# Editing a nanobody against a DUF222 domain-containing protein

The surface this nanobody covered was part helix and part loop. One helix offered small alanine and glycine residues set among long, charged side chains, and beside it lay a loop carrying an aspartate and a histidine. The target was a DUF222 domain-containing protein from Micromonosporaceae, and the binder was a 122-residue nanobody (VHH) that met it with all three CDR loops and part of its framework.

Target sequence: MDQACPMTAAERCEEIVKALAGYRATVPGCYDEPLHEVIERVQRSGSLGKVDIGALYLWKRIPQGRWGLKLLTMPEAHVRGITAAAVQAARNEDLATPDAAEAARKALSPLPGMRTGDALPSALILAAAPDRMAVYDRRARTGLAKVCLSLSDGPGRYRRYMELIEQCRTELAEQDAGIHTAREVDLALYWLGG

Starting nanobody: QVQLQESGGGLVQPGGSLRLSCAASGFTDGIDLMYWVRQAPGEGREWVSVIIPKTGSTYYADSVKGRFTIARDNVKNTLYLLMDSLKSDDTAVYYCAAVVFDEERGFSIVHWGQGTQVTVSS

Predicted starting complex, target first:
Amino acid sequence: MDQACPMTAAERCEEIVKALAGYRATVPGCYDEPLHEVIERVQRSGSLGKVDIGALYLWKRIPQGRWGLKLLTMPEAHVRGITAAAVQAARNEDLATPDAAEAARKALSPLPGMRTGDALPSALILAAAPDRMAVYDRRARTGLAKVCLSLSDGPGRYRRYMELIEQCRTELAEQDAGIHTAREVDLALYWLGG
Amino acid sequence: QVQLQESGGGLVQPGGSLRLSCAASGFTDGIDLMYWVRQAPGEGREWVSVIIPKTGSTYYADSVKGRFTIARDNVKNTLYLLMDSLKSDDTAVYYCAAVVFDEERGFSIVHWGQGTQVTVSS
Repeated sequence: MDQACPMTAAERCEEIVKALAGYRATVPGCYDEPLHEVIERVQRSGSLGKVDIGALYLWKRIPQGRWGLKLLTMPEAHVRGITAAAVQAARNEDLATPDAAEAARKALSPLPGMRTGDALPSALILAAAPDRMAVYDRRARTGLAKVCLSLSDGPGRYRRYMELIEQCRTELAEQDAGIHTAREVDLALYWLGG
Repeated sequence: QVQLQESGGGLVQPGGSLRLSCAASGFTDGIDLMYWVRQAPGEGREWVSVIIPKTGSTYYADSVKGRFTIARDNVKNTLYLLMDSLKSDDTAVYYCAAVVFDEERGFSIVHWGQGTQVTVSS
């Protein structure tokens, strides 16, 4: 954190609590129904299939472009093999959360459209480990800046994102703020950045 | 099962006061956060105040800071919103919300009350 943006841990926690209240007041709970369905399906199957990925495209409102056709032309078993590896990596509790996030992120890179960009891959990783992982997008990046945290571009961005998310989550836990998950932190950051 | 029931709304003149109550029942374990949220006619919902039950910490939207007070009675499991210096633009349906972490599914669930109408009019 540089000198131009001083903010204490307590001040950051206050902004996160307020932003999360704003998000929850505004965004209807039913918005997340597709995500929750995918979470339950992944809990049962240990992987994400093409239907699950399609639901996350809808949920994240990401245009498919050419990647949708490429995904559809892969056999289901091949897609599930790749995503099963990501699920196992995301859930590996022998790794710290940012390291597990990086392993899961790398495991997804063979899927169409997931070699670069973190928005859709992070949604799959969240669905794999919802108590542990968070979603990346540009609004959440802007939100980090508003609480005096910066995120650099380049390789390993999702890992560094999860490090910052974990810093916030740990600070909130130390304040007993009633916020438990990385996902709750990312929602607050998303709201701040919009 | 879990229920939140708001009460205490009504018609009041500008400058007046009201106390809203939210009775919580059916919650077996700790509530992580409790909110007051309001929705004015033709507008989106707006958070008003939040309390963290474990610590007693409270936060307010800028529009109500200094005029509204959130408080909780842990024995009765009741949330209050004390509203002073009411203005016409405080007219809204006020909702109580409670957040509980679902450990089995790995995410939080927000429970909502039915709302109570507050009308500030001369």

All the structures here were computed, so every effect on binding is a prediction rather than a measurement. Residues are numbered sequentially along each chain, with no antibody numbering scheme. Every edit was made in the binder, and each mutant was compared with the template, meaning the best design up to that point.

Mutant 1. S108P put a proline into CDR3, replacing a serine that hydrogen-bonded to the target's E184. Set against the template, its predicted affinity came out far behind. The mutant had no reliable binding pose from which to read new contacts. Proline both removes the hydroxyl and restricts the backbone, and either change could have unsettled this version of the loop.

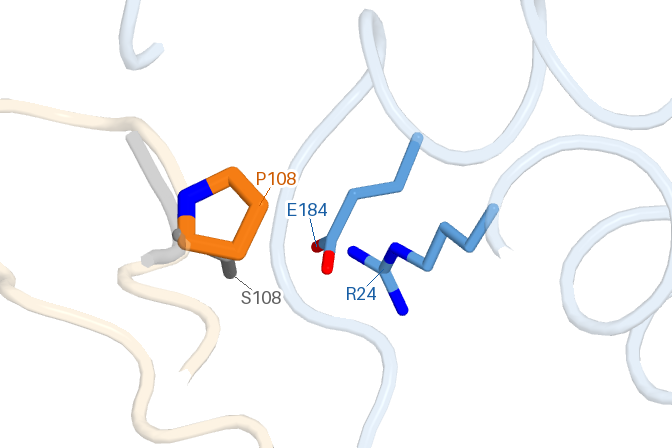
S108P laid onto the template's pose, with the old side chain in gray, the new one in orange and the target's R24 and E184 in blue. Throughout, dashed lines are the polar contacts of just the one model drawn; a bond that most other predictions lack is treated as absent in the text.

Mutant 2. Y35W enlarged a CDR1 tyrosine that rested against the target's A21 and R24 and hydrogen-bonded to that arginine. The computed verdict was strongly destabilizing for binding. The nanobody could not be placed with confidence. A plausible reading is that tryptophan's double ring was too bulky for a spot so close to the target helix.

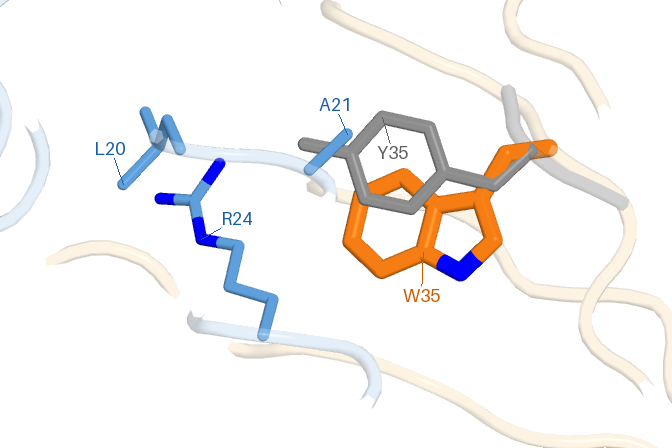
Y35W beside the target's L20, A21 and R24.

Mutant 3. S108A trimmed away the hydroxyl through which the binder's serine reached the target's E184. The takeaway was that predicted binding deteriorated sharply, and no dependable pose emerged. Alanine lacks proline's backbone restriction, which suggests that the starting design relied on the serine itself, perhaps to help hold CDR3 in place.

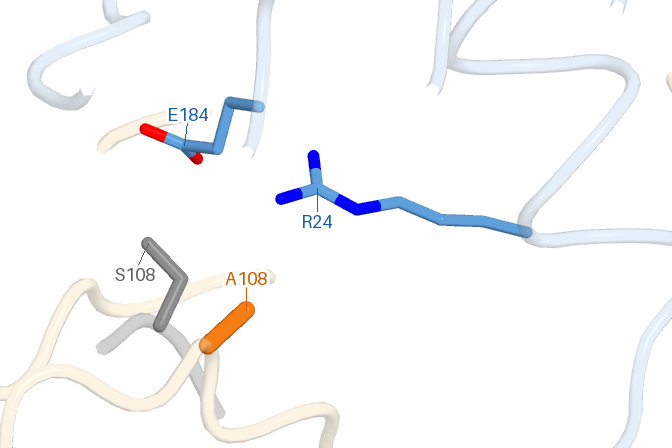
S108A overlaid on the template's pose, near the target's R24 and E184.

Mutant 4. Y35E exchanged the tyrosine lying on the target's A21 and R24 for a negatively charged glutamate. The edit greatly weakened modeled binding and left the pose uncertain. Glutamate can pair with arginine, but that possibility apparently did not make up for losing a broad ring against the helix.

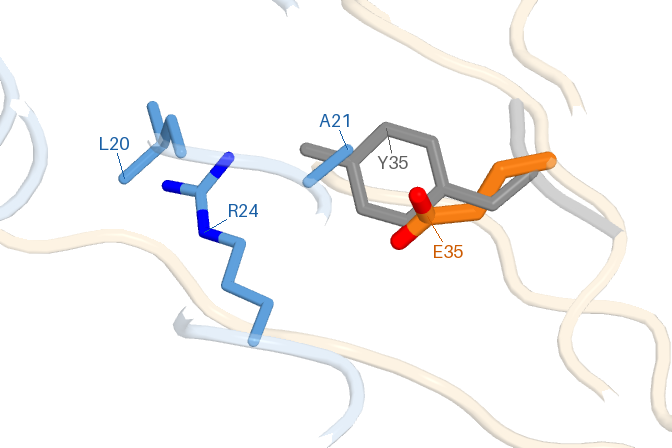
Y35E laid onto the template's pose, with the target's L20, A21 and R24.

Mutant 5. Y59N shortened a CDR2 tyrosine that lay across the target's E14, V17 and K18. It left the binder predicted to hold the target far less tightly, with no trustworthy arrangement of the two chains. Asparagine was probably too small and polar to cover the valine and the carbon stems of its charged neighbors as the ring had.

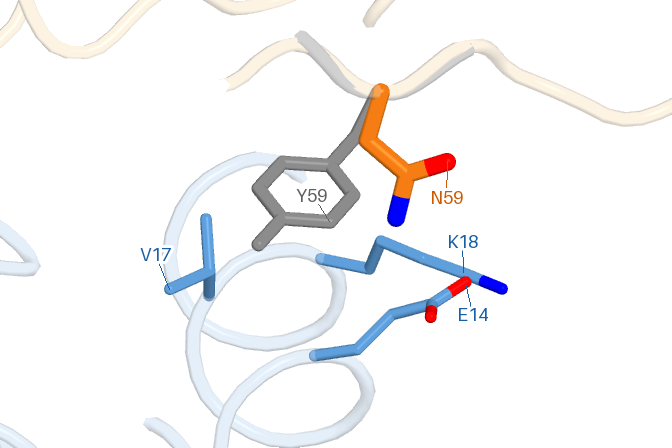
Y59N superimposed on the template's pose, alongside the target's E14, V17 and K18.

Mutant 6. K54N replaced a CDR2 lysine that leaned on the target's D176 and formed a salt bridge with it. With this edit in place, the nanobody was expected to bind much worse. Its position was too uncertain to assign contacts. Asparagine has neither lysine's charge nor its reach, making loss of the salt bridge a likely cause.

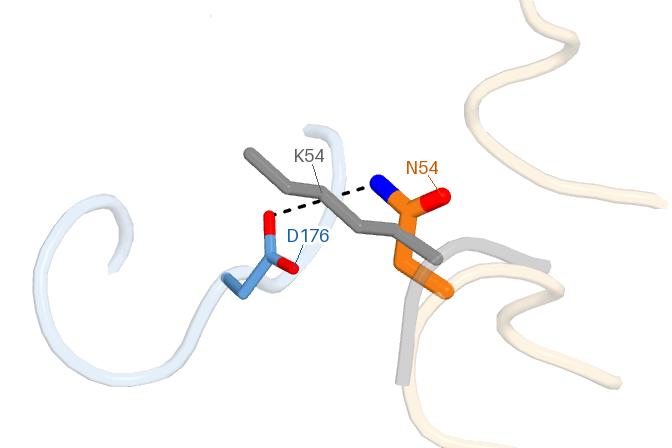
K54N next to the target's D176.

Mutant 7. Y35K put a flexible, positive lysine where the tyrosine had met the target's A21 and R24. Its computed affinity fell far short of the template's, and there was no convincing pose. Repulsion from the target's R24 may have contributed, but since glutamate also fared badly, the missing ring was the simpler explanation. The starting design remained the template.

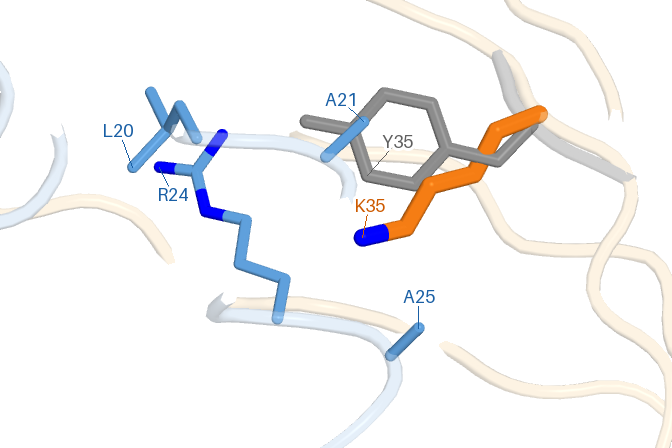
Y35K laid onto the template's pose, with the target's L20, A21, R24 and A25.

Mutant 8. V110E introduced a glutamate in CDR3, in place of a valine that touched the target's R24. The prediction judged it stabilizing for binding. The binder's E110 still lay against that arginine and now formed a salt bridge with it too. The gain probably came from adding a complementary charge without giving up the packing. V110E was carried forward into the template.

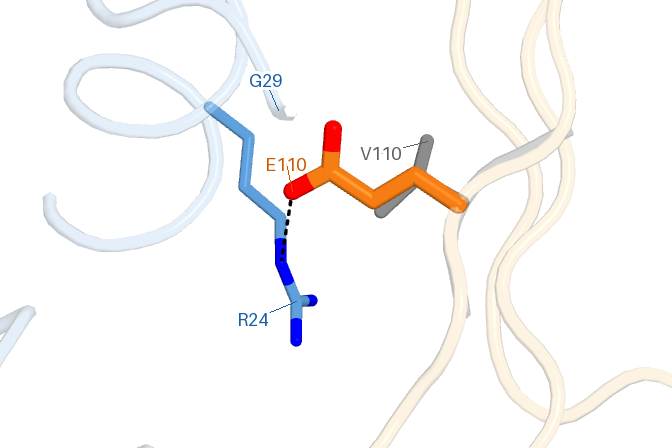
V110E with the target's R24 and G29.

Mutant 9. S108P was tried on the template carrying V110E, again removing the serine's hydrogen bond to the target's E184. Modeled binding deteriorated severely, and the nanobody had no well-defined placement. The new salt bridge two residues along was apparently not enough for this design to absorb the change.

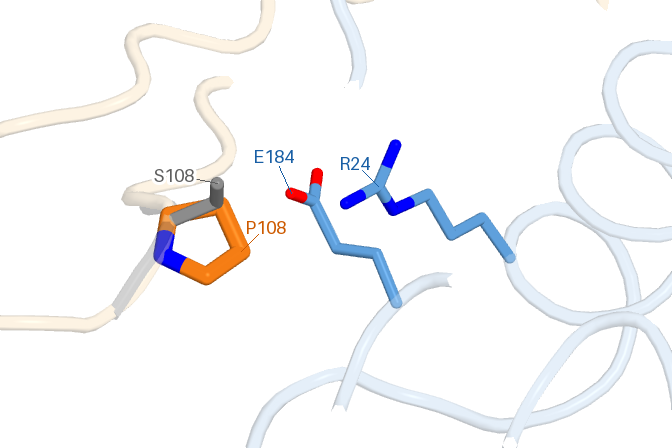
S108P overlaid on the template's pose, beside the target's R24 and E184.

Mutant 10. T55A pared down a CDR2 threonine that sat against the target's D176. The edit weakened predicted binding and was dropped. Alanine still touched the aspartate, but other contacts shifted. The binder's I52 gained contact with the target's V17, its L33 lost contact with the target's G178, and its K65 no longer sat near the target's like-charged K18. This mixture does not clearly explain the decline, though threonine may have fitted the target loop more snugly.

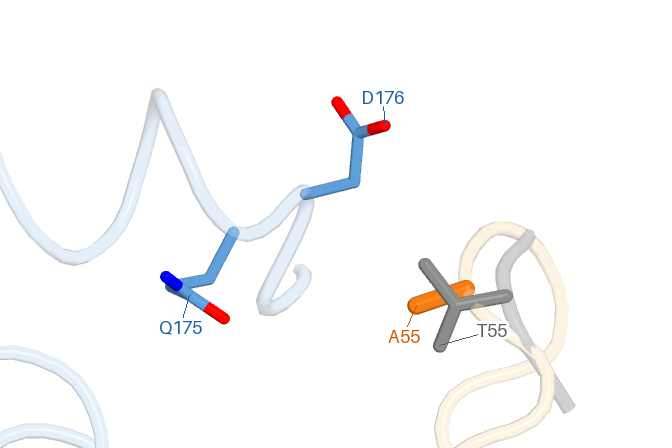
T55A near the target's Q175 and D176.

Mutant 11. L33E placed a glutamate in CDR1, where a leucine had touched the target's G178. It left the nanobody predicted to bind about as tightly as before. The new glutamate formed a salt bridge with the target's R24, the binder's T55 hydrogen-bonded to the backbone of the target's D176, and the backbone of the binder's E104 bonded to the target's Q43. Meanwhile the binder's D32, R45 and K54 lost their packing against the target's G178, A25 and D176, respectively. The gains and losses may simply have canceled, and the edit was not kept.

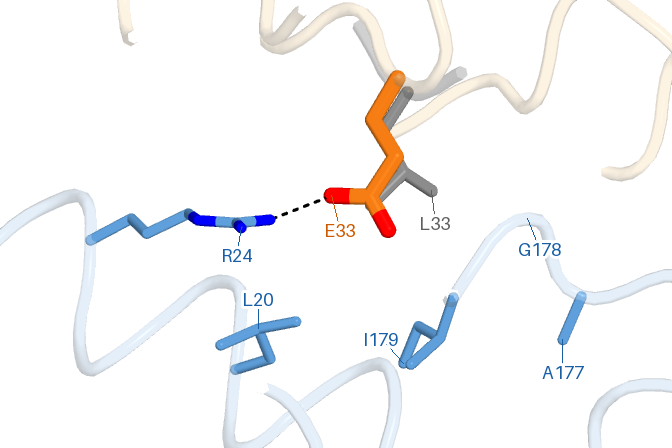
L33E among the target's L20, R24, A177, G178 and I179.

Mutant 12. E110W swapped the glutamate that lay against the target's R24, and paired with its charge, for a tryptophan. With that change, the nanobody was expected to bind worse. The large ring contacted the target's R24 and G29, but the salt bridge was gone. Valine and tryptophan had now both fared worse than glutamate, suggesting that charge mattered more here than nonpolar surface. The template kept E110.

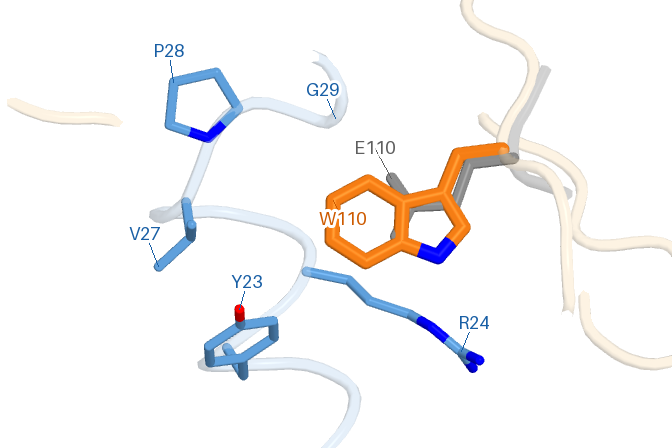
E110W with the target's Y23, R24, V27, P28 and G29.

Mutant 13. K54H substituted histidine for the lysine that bridged to the target's D176. Its predicted affinity trailed the template's by a wide margin, and the pose was unresolved. Histidine is shorter than lysine and mostly uncharged near neutral pH. Like the asparagine result, this pointed to a need for a positive group that could reach the aspartate.

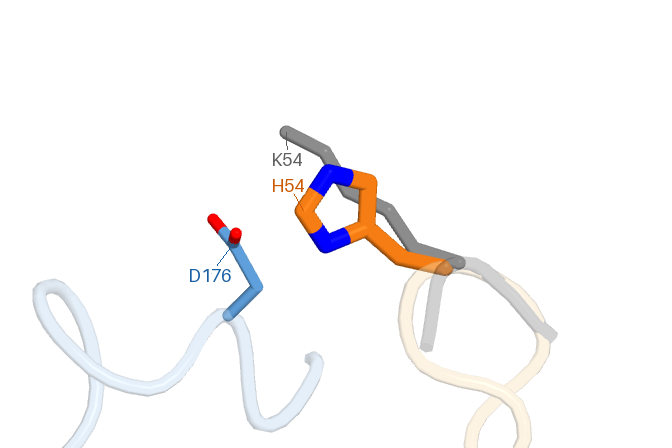
K54H superimposed on the template's pose, next to the target's D176.

Mutant 14. V99T changed a CDR3 valine that touched the target's R24 into a threonine of nearly the same shape. The computed verdict was stabilizing for binding. Threonine kept the contact with the arginine, and the binder's V50 now packed against the target's A21. No new hydrogen bond appeared, so the reason is uncertain: a more polar side chain may have suited the charged surroundings, or let the nanobody settle better on the helix. V99T joined V110E in the template.

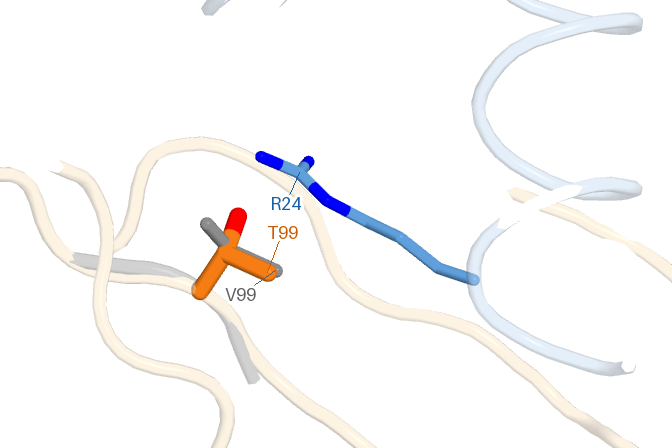
V99T beside the target's R24.

Mutant 15. F107R replaced a CDR3 phenylalanine that rested on the target's H36 and I39 with an arginine. Predicted binding improved. The arginine stayed against the target's H36 and added a hydrogen bond to it, though it no longer touched the isoleucine. The binder's R105 also lost its salt bridge to the target's E40. The new bond may have anchored the loop well enough to outweigh both losses, and F107R was carried forward.

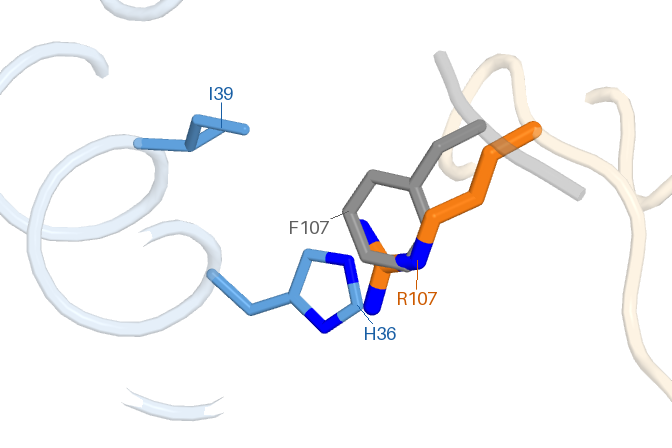
F107R with the target's H36 and I39.

Mutant 16. S108P was made on the template containing V99T/F107R/V110E, where the serine still hydrogen-bonded to the target's E184. It left modeled binding essentially unchanged. Proline packed against that glutamate in place of the hydrogen bond. An edit that had twice been very costly was now tolerated, perhaps because V99T, the adjacent F107R or both had made CDR3 less dependent on the serine. With no gain on offer, the template retained S108.

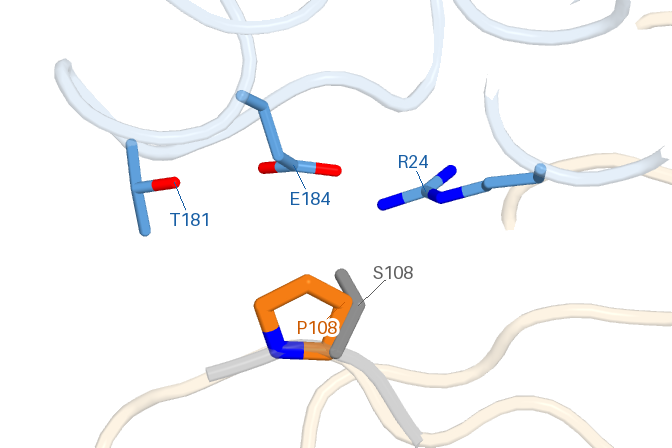
S108P near the target's R24, T181 and E184.

Mutant 17. S57K lengthened a CDR2 serine that had no consistent contact with the target. The resulting nanobody was predicted to bind about as tightly as the template. The lysine reached the target's Q175 and formed a hydrogen bond. That bond may have repaid little more than the cost of displacing water and ordering a flexible side chain, and the edit was left out.

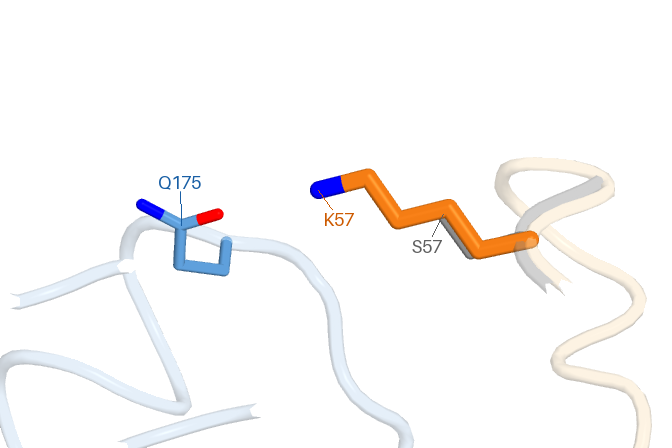
S57K beside the target's Q175.

Mutant 18. Y35F removed only the hydroxyl from the tyrosine, which in this template touched the target's A21 and hydrogen-bonded to its R24. With phenylalanine in place, expected binding was about the same. The ring packed against the arginine without the hydrogen bond. Alongside the tryptophan, glutamate and lysine results, this suggested that a ring of this size mattered more than its hydroxyl, although those three were tested on the starting design. The template kept Y35.

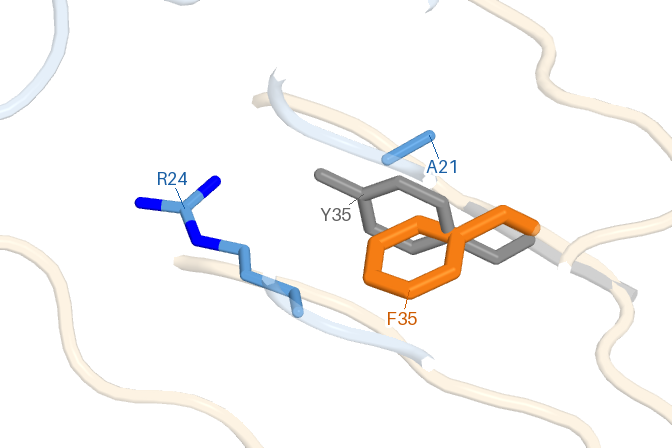
Y35F with the target's A21 and R24.

The best design overall was V99T/F107R/V110E. It was predicted to bind far better than the starting nanobody, and its interface was modeled with confidence. All three retained edits lay in CDR3.

Final nanobody: QVQLQESGGGLVQPGGSLRLSCAASGFTDGIDLMYWVRQAPGEGREWVSVIIPKTGSTYYADSVKGRFTIARDNVKNTLYLLMDSLKSDDTAVYYCAATVFDEERGRSIEHWGQGTQVTVSS

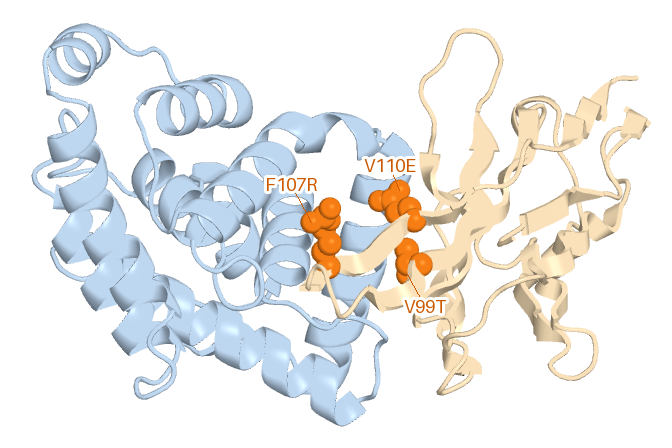
The whole final complex, with the target in pale blue, the binder in pale orange and the side chains changed by V99T/F107R/V110E as orange spheres.

What this target wanted from a binder, as far as the predictions showed, centered on its R24. They favored surrounding that arginine with a glutamate at binder position 110, a small polar threonine at 99 and a single aromatic ring, tyrosine or phenylalanine, at 35. Placement of negative charge mattered: glutamate helped predicted binding at 110, made little difference when then added at 33, and did great harm at 35. Further along the target helix, the predictions favored tyrosine at binder position 59. The binder's V37, R45, W47 and V50 also lay along this helix, but were never varied.

At the target loop, the predictions favored a long, positive lysine at binder position 54 and a threonine at 55, both against the target's D176. The binder's D32, I52 and F101 made further, untested contacts there. Opposite the target's H36, an arginine able to both pack and hydrogen-bond was preferred to phenylalanine at binder position 107. Serine was the safest choice at 108, facing the target's E184, since proline was tolerated only with all three retained edits present.

The predictions argued against tryptophan at binder positions 35 and 110, a charge of either sign at 35, shorter neutral residues at 54, and trimming the side chains at 55 or 59. Extra polar contacts from 33 and 57 brought no clear benefit. Each edit that improved predicted binding kept an existing target partner and offered it a more polar side chain.